Our target is a DUF4262 domain-containing protein from Xanthomonadales, and we are comparing variants of a 63-residue minibinder against it. Every structure and every effect on binding here is computed, not measured.

The target sequence: MGEDLATQNQRISDNIRDYGWHCLHVFPAKEGQDKFSYSIGFGKSYGSPEVLIFGLEREKAHALLNECAHLLKGGHIIVPGVEDGSVLAGDYKVVFKSVRPDRFGEYLGTAVRYYKDKPFSAVVMFLPDRQHRFPWHQGYDYIPAGEPLAIV

The starting binder: MVKDHVEIVTLKDGKIKSILFVQEHDPSLGDTDDELNDMLFEKAHEKYGVALKDDEKAIISVD

Folding the sequences together gives this model.
Amino acid sequence: MGEDLATQNQRISDNIRDYGWHCLHVFPAKEGQDKFSYSIGFGKSYGSPEVLIFGLEREKAHALLNECAHLLKGGHIIVPGVEDGSVLAGDYKVVFKSVRPDRFGEYLGTAVRYYKDKPFSAVVMFLPDRQHRFPWHQGYDYIPAGEPLAIV
Amino acid sequence: MVKDHVEIVTLKDGKIKSILFVQEHDPSLGDTDDELNDMLFEKAHEKYGVALKDDEKAIISVD
Repeated sequence: MGEDLATQNQRISDNIRDYGWHCLHVFPAKEGQDKFSYSIGFGKSYGSPEVLIFGLEREKAHALLNECAHLLKGGHIIVPGVEDGSVLAGDYKVVFKSVRPDRFGEYLGTAVRYYKDKPFSAVVMFLPDRQHRFPWHQGYDYIPAGEPLAIV
Repeated sequence: MVKDHVEIVTLKDGKIKSILFVQEHDPSLGDTDDELNDMLFEKAHEKYGVALKDDEKAIISVD
């Protein structure tokens, strides 16, 4: 008998209690869908939206989410739609955009399960390319963002 | 060795079904995310009877 859902849910709850948040990595089986990582617990612990990152290898995504956790614990406020220079080194900024609530079940199912009847919000972190462009700018040449743009 | 706590989620007949297992891997082998995902879905298929379908997702929780 493998693990059961109650044990998995308890592990997630314990991590949020003990460390403030928990990291998930999601890998769809369907070709053409992007991998992504997201936080659970930013809402409960920091009063912040949960953060999703699409298309990065899981170690890099985890490091960025962990940096967000440290910033949020220190009082940083994520403002959707506004360039945020706090996350990346140098002059590079990220932009967070709010996830449409009708897409939470599809993308944030484990967070929906954790929060139950309590509302939460979520944002996608969009990453710049080396020329400081974002996916909605002409010439953007980093991580394809068609899927996450469709849910914000 | 790293332990991935894996949940394979399937939306079938309007209901969420989850198959849970632990997958261990050696990070020094340098496997990519794609290679690790292929191993996860192979294990799900072979040992737990999960058929690869368009609506399946692997949700990985790392300690």

The site centers on a target strand running from His22 to Pro28. The binder's third strand pairs with it through backbone hydrogen bonds to His25, Phe27 and the adjoining Ala29. Around this strand, the target presents charged loop residues, including Lys35 and Arg58, and helices bearing Leu5, Gln8, Arg11 and Arg113.

Each trial mutates the best design so far, which we call the parent sequence, and is judged against it.

## Trial 1: D33K

Binder Asp33, in the first helix, forms salt bridges with target Lys35 and Arg58, hydrogen-bonds to the Arg58 backbone, and lies against Phe27 and Glu57. With lysine here, predicted affinity falls sharply, and no reliable complex emerges. The likely reason is that two attractions become repulsions, which nearby Glu57 cannot offset.

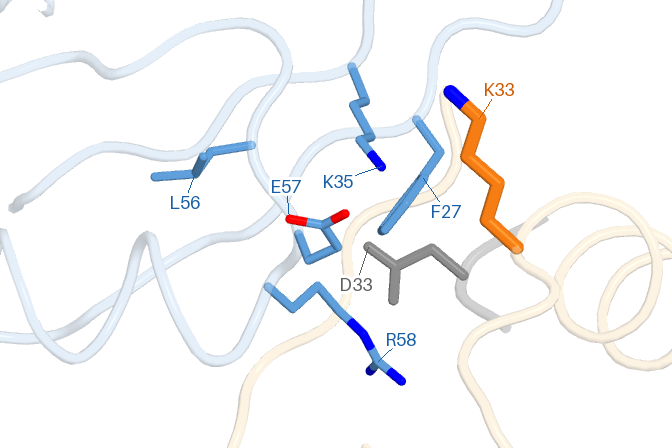
D33K, with the old side chain gray, the new one orange, and target Phe27, Lys35, Leu56, Glu57 and Arg58 blue. Throughout, dashed lines are the polar contacts of just the one model drawn; a bond that most other predictions lack is treated as absent in the text.

## Trial 2: E7K

On the binder's first strand, Glu7 makes a salt bridge with target Arg113. The lysine variant is expected to be a weaker binder. Its placement is uncertain, but a positive charge facing arginine is a plausible cause.

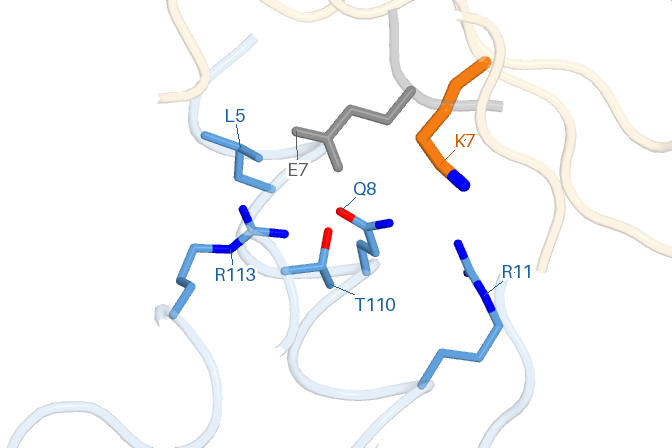
E7K with target Leu5, Gln8, Arg11, Thr110 and Arg113.

## Trial 3: K53E and V62M

Binder Lys53, in a loop, grazes target Ala29, while Val62, on the third strand, brushes target His22, Cys23 and His25. Mutating both leaves predicted affinity about the same, so the parent sequence stays. Glu53 still grazes Ala29, and Met62 settles against target His25 and Arg58. Binder His5 gains a hydrogen bond to target Arg11, while the binder's own His25 loses one to Arg58. These changes may cancel.

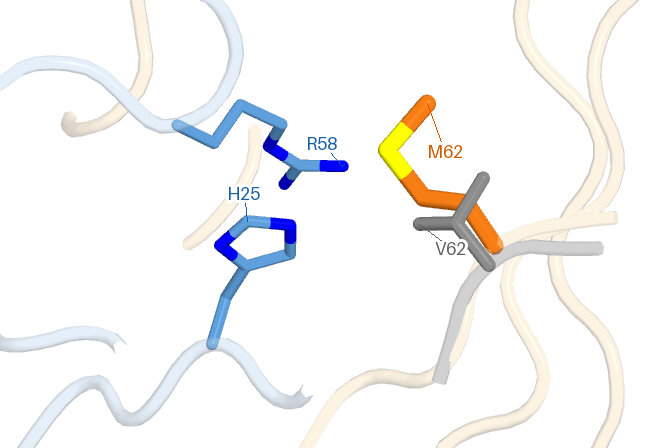
V62M beside target His25 and Arg58.

## Trial 4: K53L

Now binder Lys53, with its glancing contact to target Ala29, changes alone. The calculation has no real preference, and leucine is not kept. Leu53 finds no lasting partner, and binder His25 again loses its bond to target Arg58. This side chain seems to contribute little.

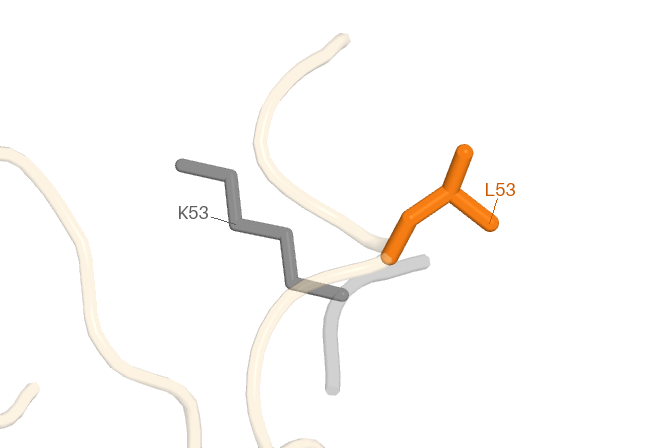
K53L, with no target residue near enough to draw.

## Trial 5: I60A

Binder Ile60 sits in the paired strand, its backbone bonded to target His25 and its side chain against Phe27. Alanine is strongly disfavored by the calculation, which finds no dependable pose. Alanine can still make backbone bonds, so lost packing on the aromatic ring is the likelier problem.

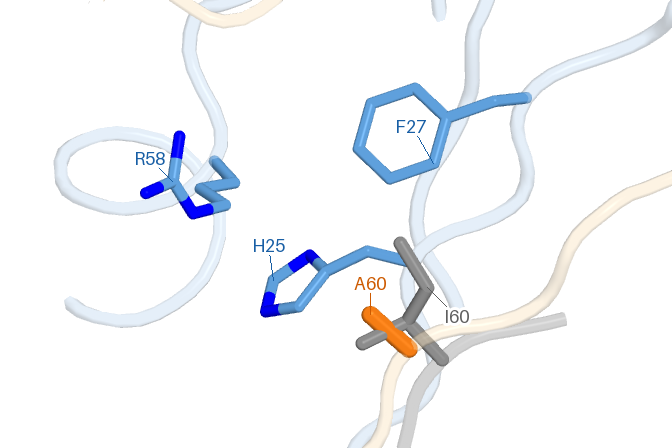
I60A near target His25, Phe27 and Arg58.

## Trial 6: I59R

Next door, binder Ile59 rests against target Leu24. With arginine, the design is predicted to bind more weakly. It cannot be placed with confidence, but a long, charged side chain is probably a poor partner for leucine.

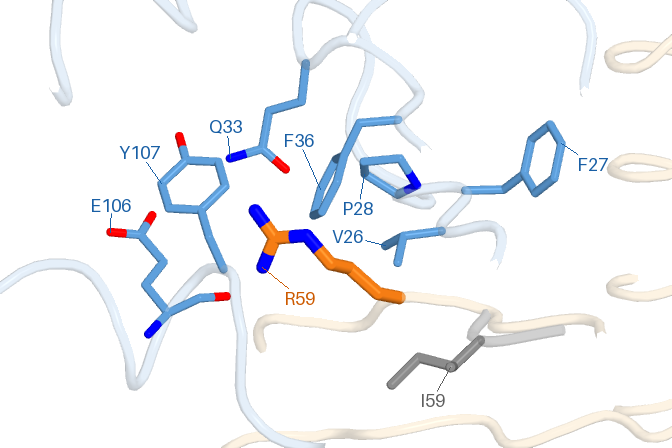
I59R laid onto the earlier pose, with target residues including Val26, Phe27, Glu106 and Tyr107.

## Trial 7: I60S

We return to binder Ile60, which contacts target His25 and Phe27, and substitute serine. Predicted affinity falls, and the binding geometry is unresolved. Like alanine, serine lacks the branched hydrocarbon that suits both a strand and an aromatic neighbor. The contacts do not explain why it costs less than alanine.

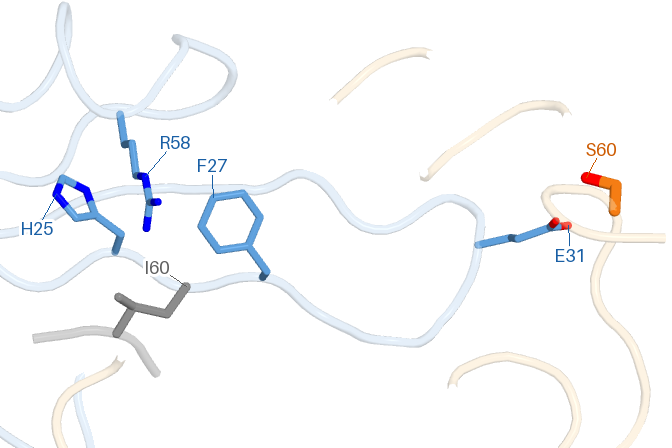
I60S laid onto the earlier pose, with target His25, Phe27, Glu31 and Arg58.

## Trial 8: L20E and A58V

Binder Leu20, on the second strand, lies across target Glu3, Asp4, Leu5 and Gln8, and binder Ala58 pairs backbones with target Phe27. The double mutant is expected to be a weaker binder, with no trustworthy pose. Glutamate may be repelled by the two acids, or valine may crowd the strand pairing; we cannot separate the two.

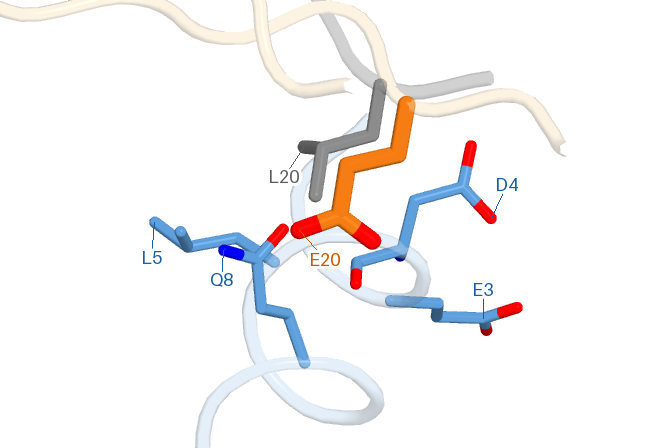
L20E facing target Glu3, Asp4, Leu5 and Gln8.

## Trial 9: V22R and D54Q

Binder Val22, on the second strand, touches target Glu3, and the binder's loop residue Asp54 touches target Lys30. Together the mutations make predicted affinity fall steeply, leaving no convincing complex. Arginine near a glutamate looks attractive, but its bulk may not fit, or removing the negative charge near Lys30 may hurt.

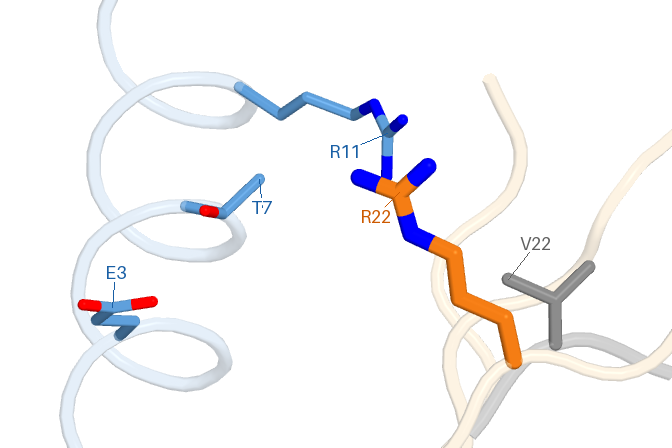
V22R with target Glu3, Thr7 and Arg11.

## Trial 10: D31L

Binder Asp31 lies in the loop before the first helix and has no steady target contact. The leucine variant is predicted to bind more tightly and becomes the parent sequence.

The Leu31 backbone hydrogen-bonds to target Arg58, which loses its links to binder Asp4 and His25. Binder His5 gains a hydrogen bond to target Arg11, binder Leu20 a backbone bond to target Glu3, and binder Asp33 packing against target Lys35. Since leucine's own contact uses its backbone, the benefit may come from how the loop settles.

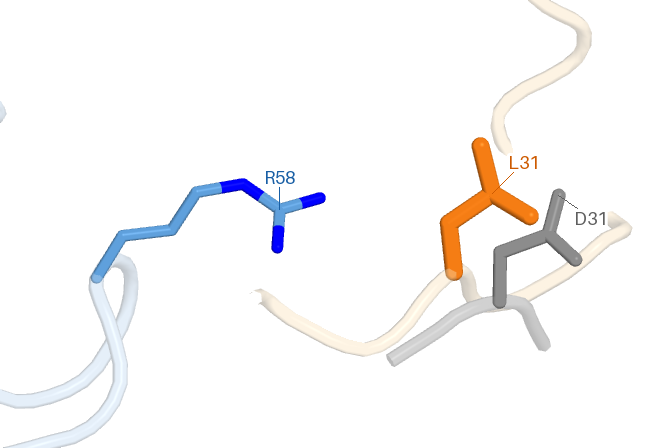
D31L beside target Arg58.

## Trial 11: S61A

Binder Ser61, on the third strand, hydrogen-bonds to target His22. Alanine here is disfavored by the calculation. It leans on target Leu24 instead, and that small nonpolar contact apparently does not repay the loss of the hydroxyl.

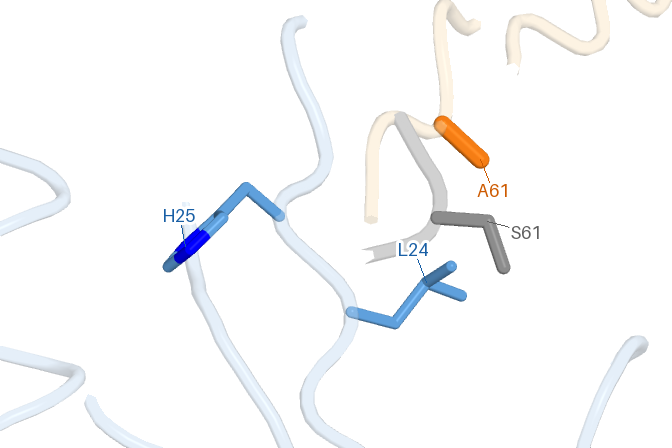
S61A, with the old binder laid onto the new pose, near target Leu24 and His25.

## Trial 12: V6M

Val6, on the binder's first strand, makes no persistent contact with the target. With methionine, the design is expected to be a much weaker binder and has no well-defined pose. Interface contacts do not explain this; perhaps the longer side chain disturbs the binder's own fold.

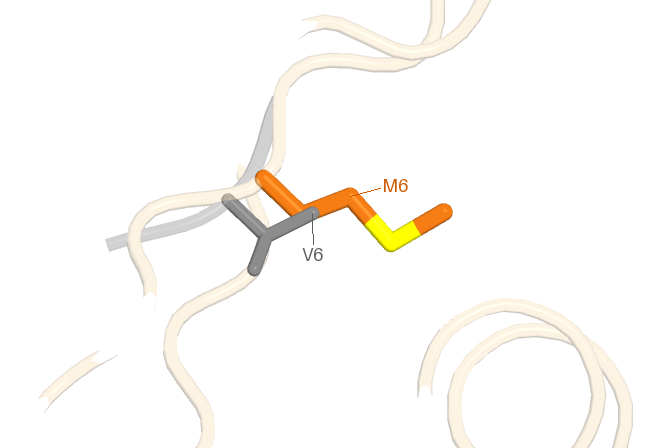
V6M, with no target residue within drawing range.

## Trial 13: N37K

Binder Asn37, on the first helix, sits against target Phe27. Predicted affinity rises with lysine, and N37K joins D31L in the parent sequence. Lys37 keeps the Phe27 contact and adds a hydrogen bond to the backbone of target Pro28. Its hydrocarbon stem can plausibly lie along the ring while its amine reaches the carbonyl.

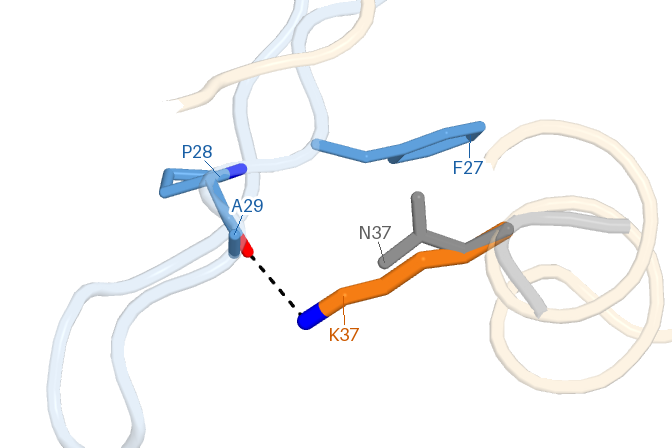
N37K with target Phe27, Pro28 and Ala29.

## Trial 14: F21R

On the binder's second strand, Phe21 only skims target Glu3. The arginine variant is predicted to bind far more weakly. Arg21 has no stable target contact, and the interface shifts. Binder Ile19, Leu40 and Leu52 gain packing, but binder His5 and Leu20 lose contacts with Glu3, and the salt bridge from binder Glu7 to target Arg113 breaks. Phe21 may support the fold that positions these residues.

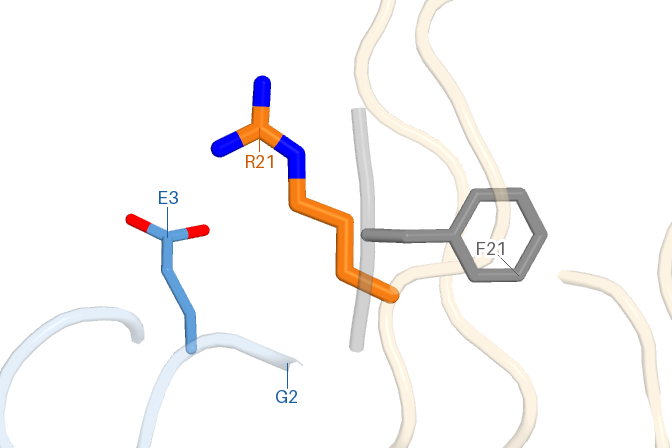
F21R near target Gly2 and Glu3.

## Trial 15: D55I and I60V

Binder Asp55, in the loop before the third strand, has no regular target partner, while binder Ile60 bonds to target His25 and packs against Phe27. This pair is strongly favored by the calculation, and both mutations enter the parent sequence.

Ile55 just reaches target Ala29, and Val60 keeps both of isoleucine's contacts. Binder Ala58 and Ser61 gain packing on target Phe27 and His22, respectively. Binder His5 loses its bond to target Glu3, and binder Val62 its packing on target His25. The strand may seat more snugly, but neither mutation can be credited alone.

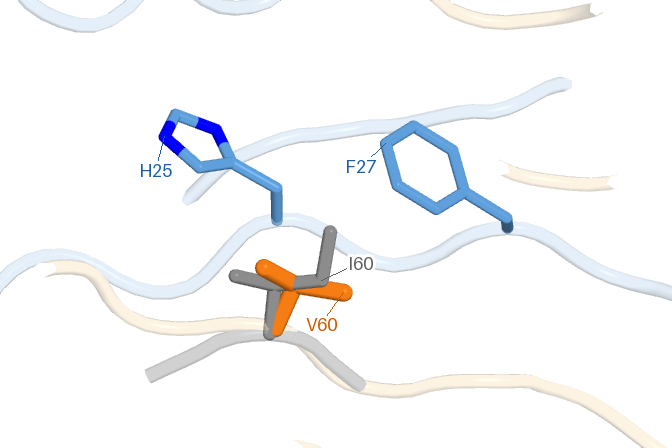
I60V against target His25 and Phe27.

## Trial 16: I55K

Binder Ile55, in light contact with target Ala29, now becomes lysine. Predicted affinity falls a long way, and no pose is convincing. So this position matters despite its slight contact. Lysine might alter the loop or be repelled by target Lys30.

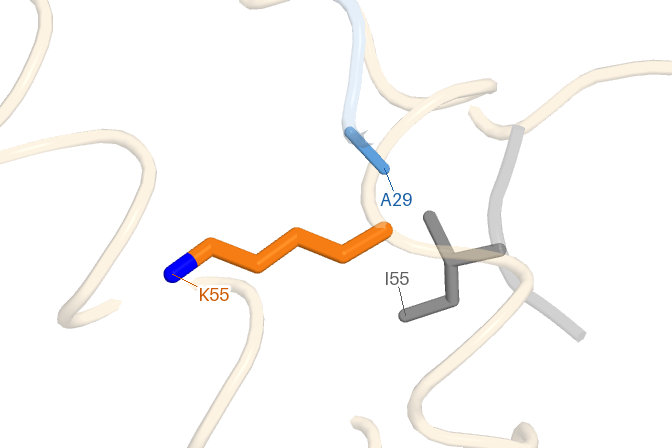
I55K laid onto the earlier pose, beside target Ala29.

## Trial 17: E7G and K37S

Binder Glu7 pairs with target Arg113, and binder Lys37 contacts target Phe27 and the Pro28 backbone. With both shortened, the design is expected to be a far weaker binder. Gly7 loses contact with the target, and Ser37 keeps only Phe27. Binder His5 also lets go of target Arg11, although some contacts form elsewhere. Lysine's lost reach and glycine's flexibility in a strand could both contribute.

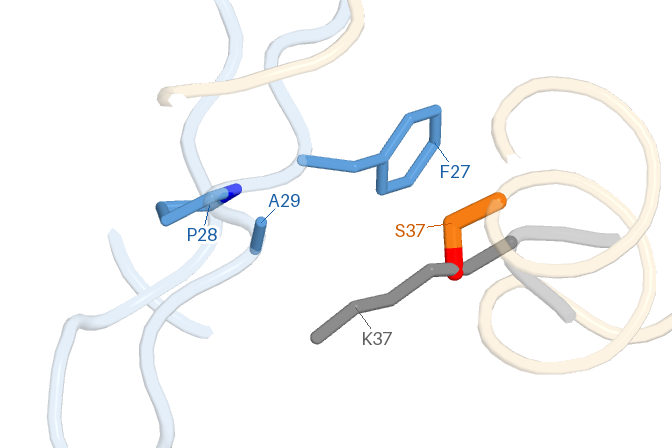
K37S with target Phe27, Pro28 and Ala29.

## Trial 18: E7Q

This mutation keeps the shape of binder Glu7 but removes the charge that pairs with target Arg113. Predicted affinity holds about level, and the parent sequence stays. Gln7 lightly touches target Leu5, Gln8, Thr110 and Arg113, while binder Asp63 gains a salt bridge to target Arg11 and a hydrogen bond to Asn15. Either the original bridge is dispensable or these new contacts compensate.

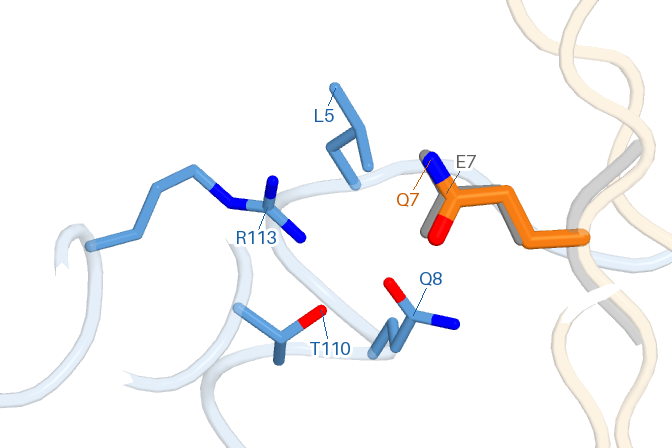
E7Q among target Leu5, Gln8, Thr110 and Arg113.

## Trial 19: L20H

Binder Leu20 now lies against target Asp4, Leu5 and Gln8. The histidine variant is predicted to bind about as tightly and is not carried forward. His20 retains those contacts, adds target Glu3 and hydrogen-bonds to Gln8. Losses elsewhere, including the bond from binder Lys37 to target Pro28, may offset the gains.

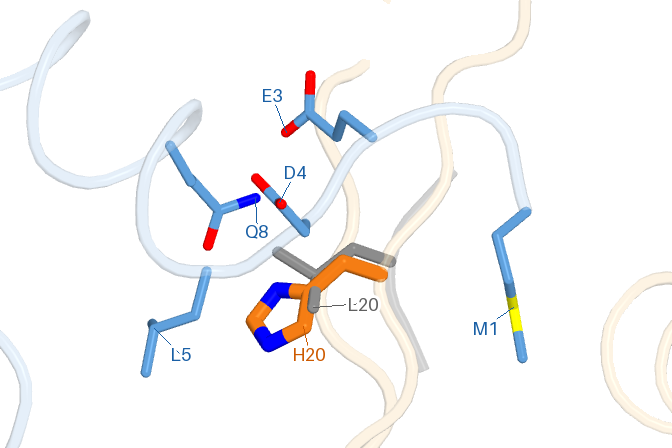
L20H with target Met1, Glu3, Asp4, Leu5 and Gln8.

## What this target wants

The best design overall comes from trial 15. It carries D31L, N37K, D55I and I60V, and is expected to be a much stronger binder than the start, with a confidently modelled interface.

Its sequence: MVKDHVEIVTLKDGKIKSILFVQEHDPSLGLTDDELKDMLFEKAHEKYGVALKDIEKAIVSVD

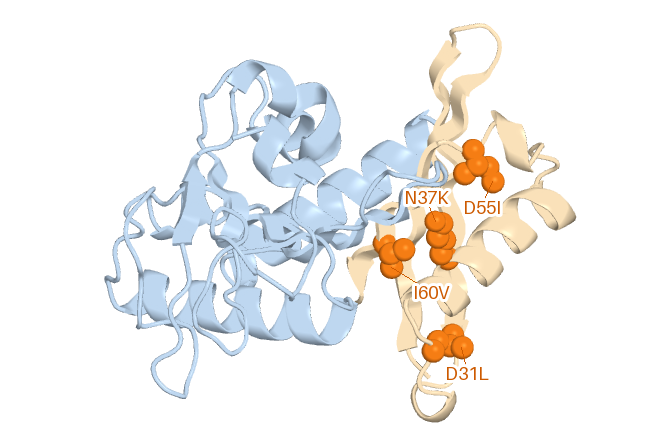
The final complex, with the target pale blue, the binder pale orange, and side chains that differ from the start as orange spheres.

The predictions favor a binder strand whose positions 56, 58 and 60 pair with the backbone of target Ala29, Phe27 and His25. Along it, they prefer branched hydrophobic side chains, Ile59 against target Leu24 and Val26, and valine or isoleucine at 60 against Phe27, followed by a hydroxyl at 61 for target His22.

On the binder's helix, they favor an acid at 33 for target Lys35 and Arg58, and a lysine at 37 that reaches past Phe27 to the Pro28 backbone. In the binder's loops, leucine is preferred at 31, and isoleucine at 55 in the company of Val60. There is more latitude at binder position 7, which takes glutamate or glutamine, and at 20, which takes leucine or histidine.

The calculations argue against positive charges at binder positions 7, 33, 55 and 59, and against very small residues at 60. They also favor keeping binder Val6 and Phe21, which hardly meet the target but may hold the binding surface in shape.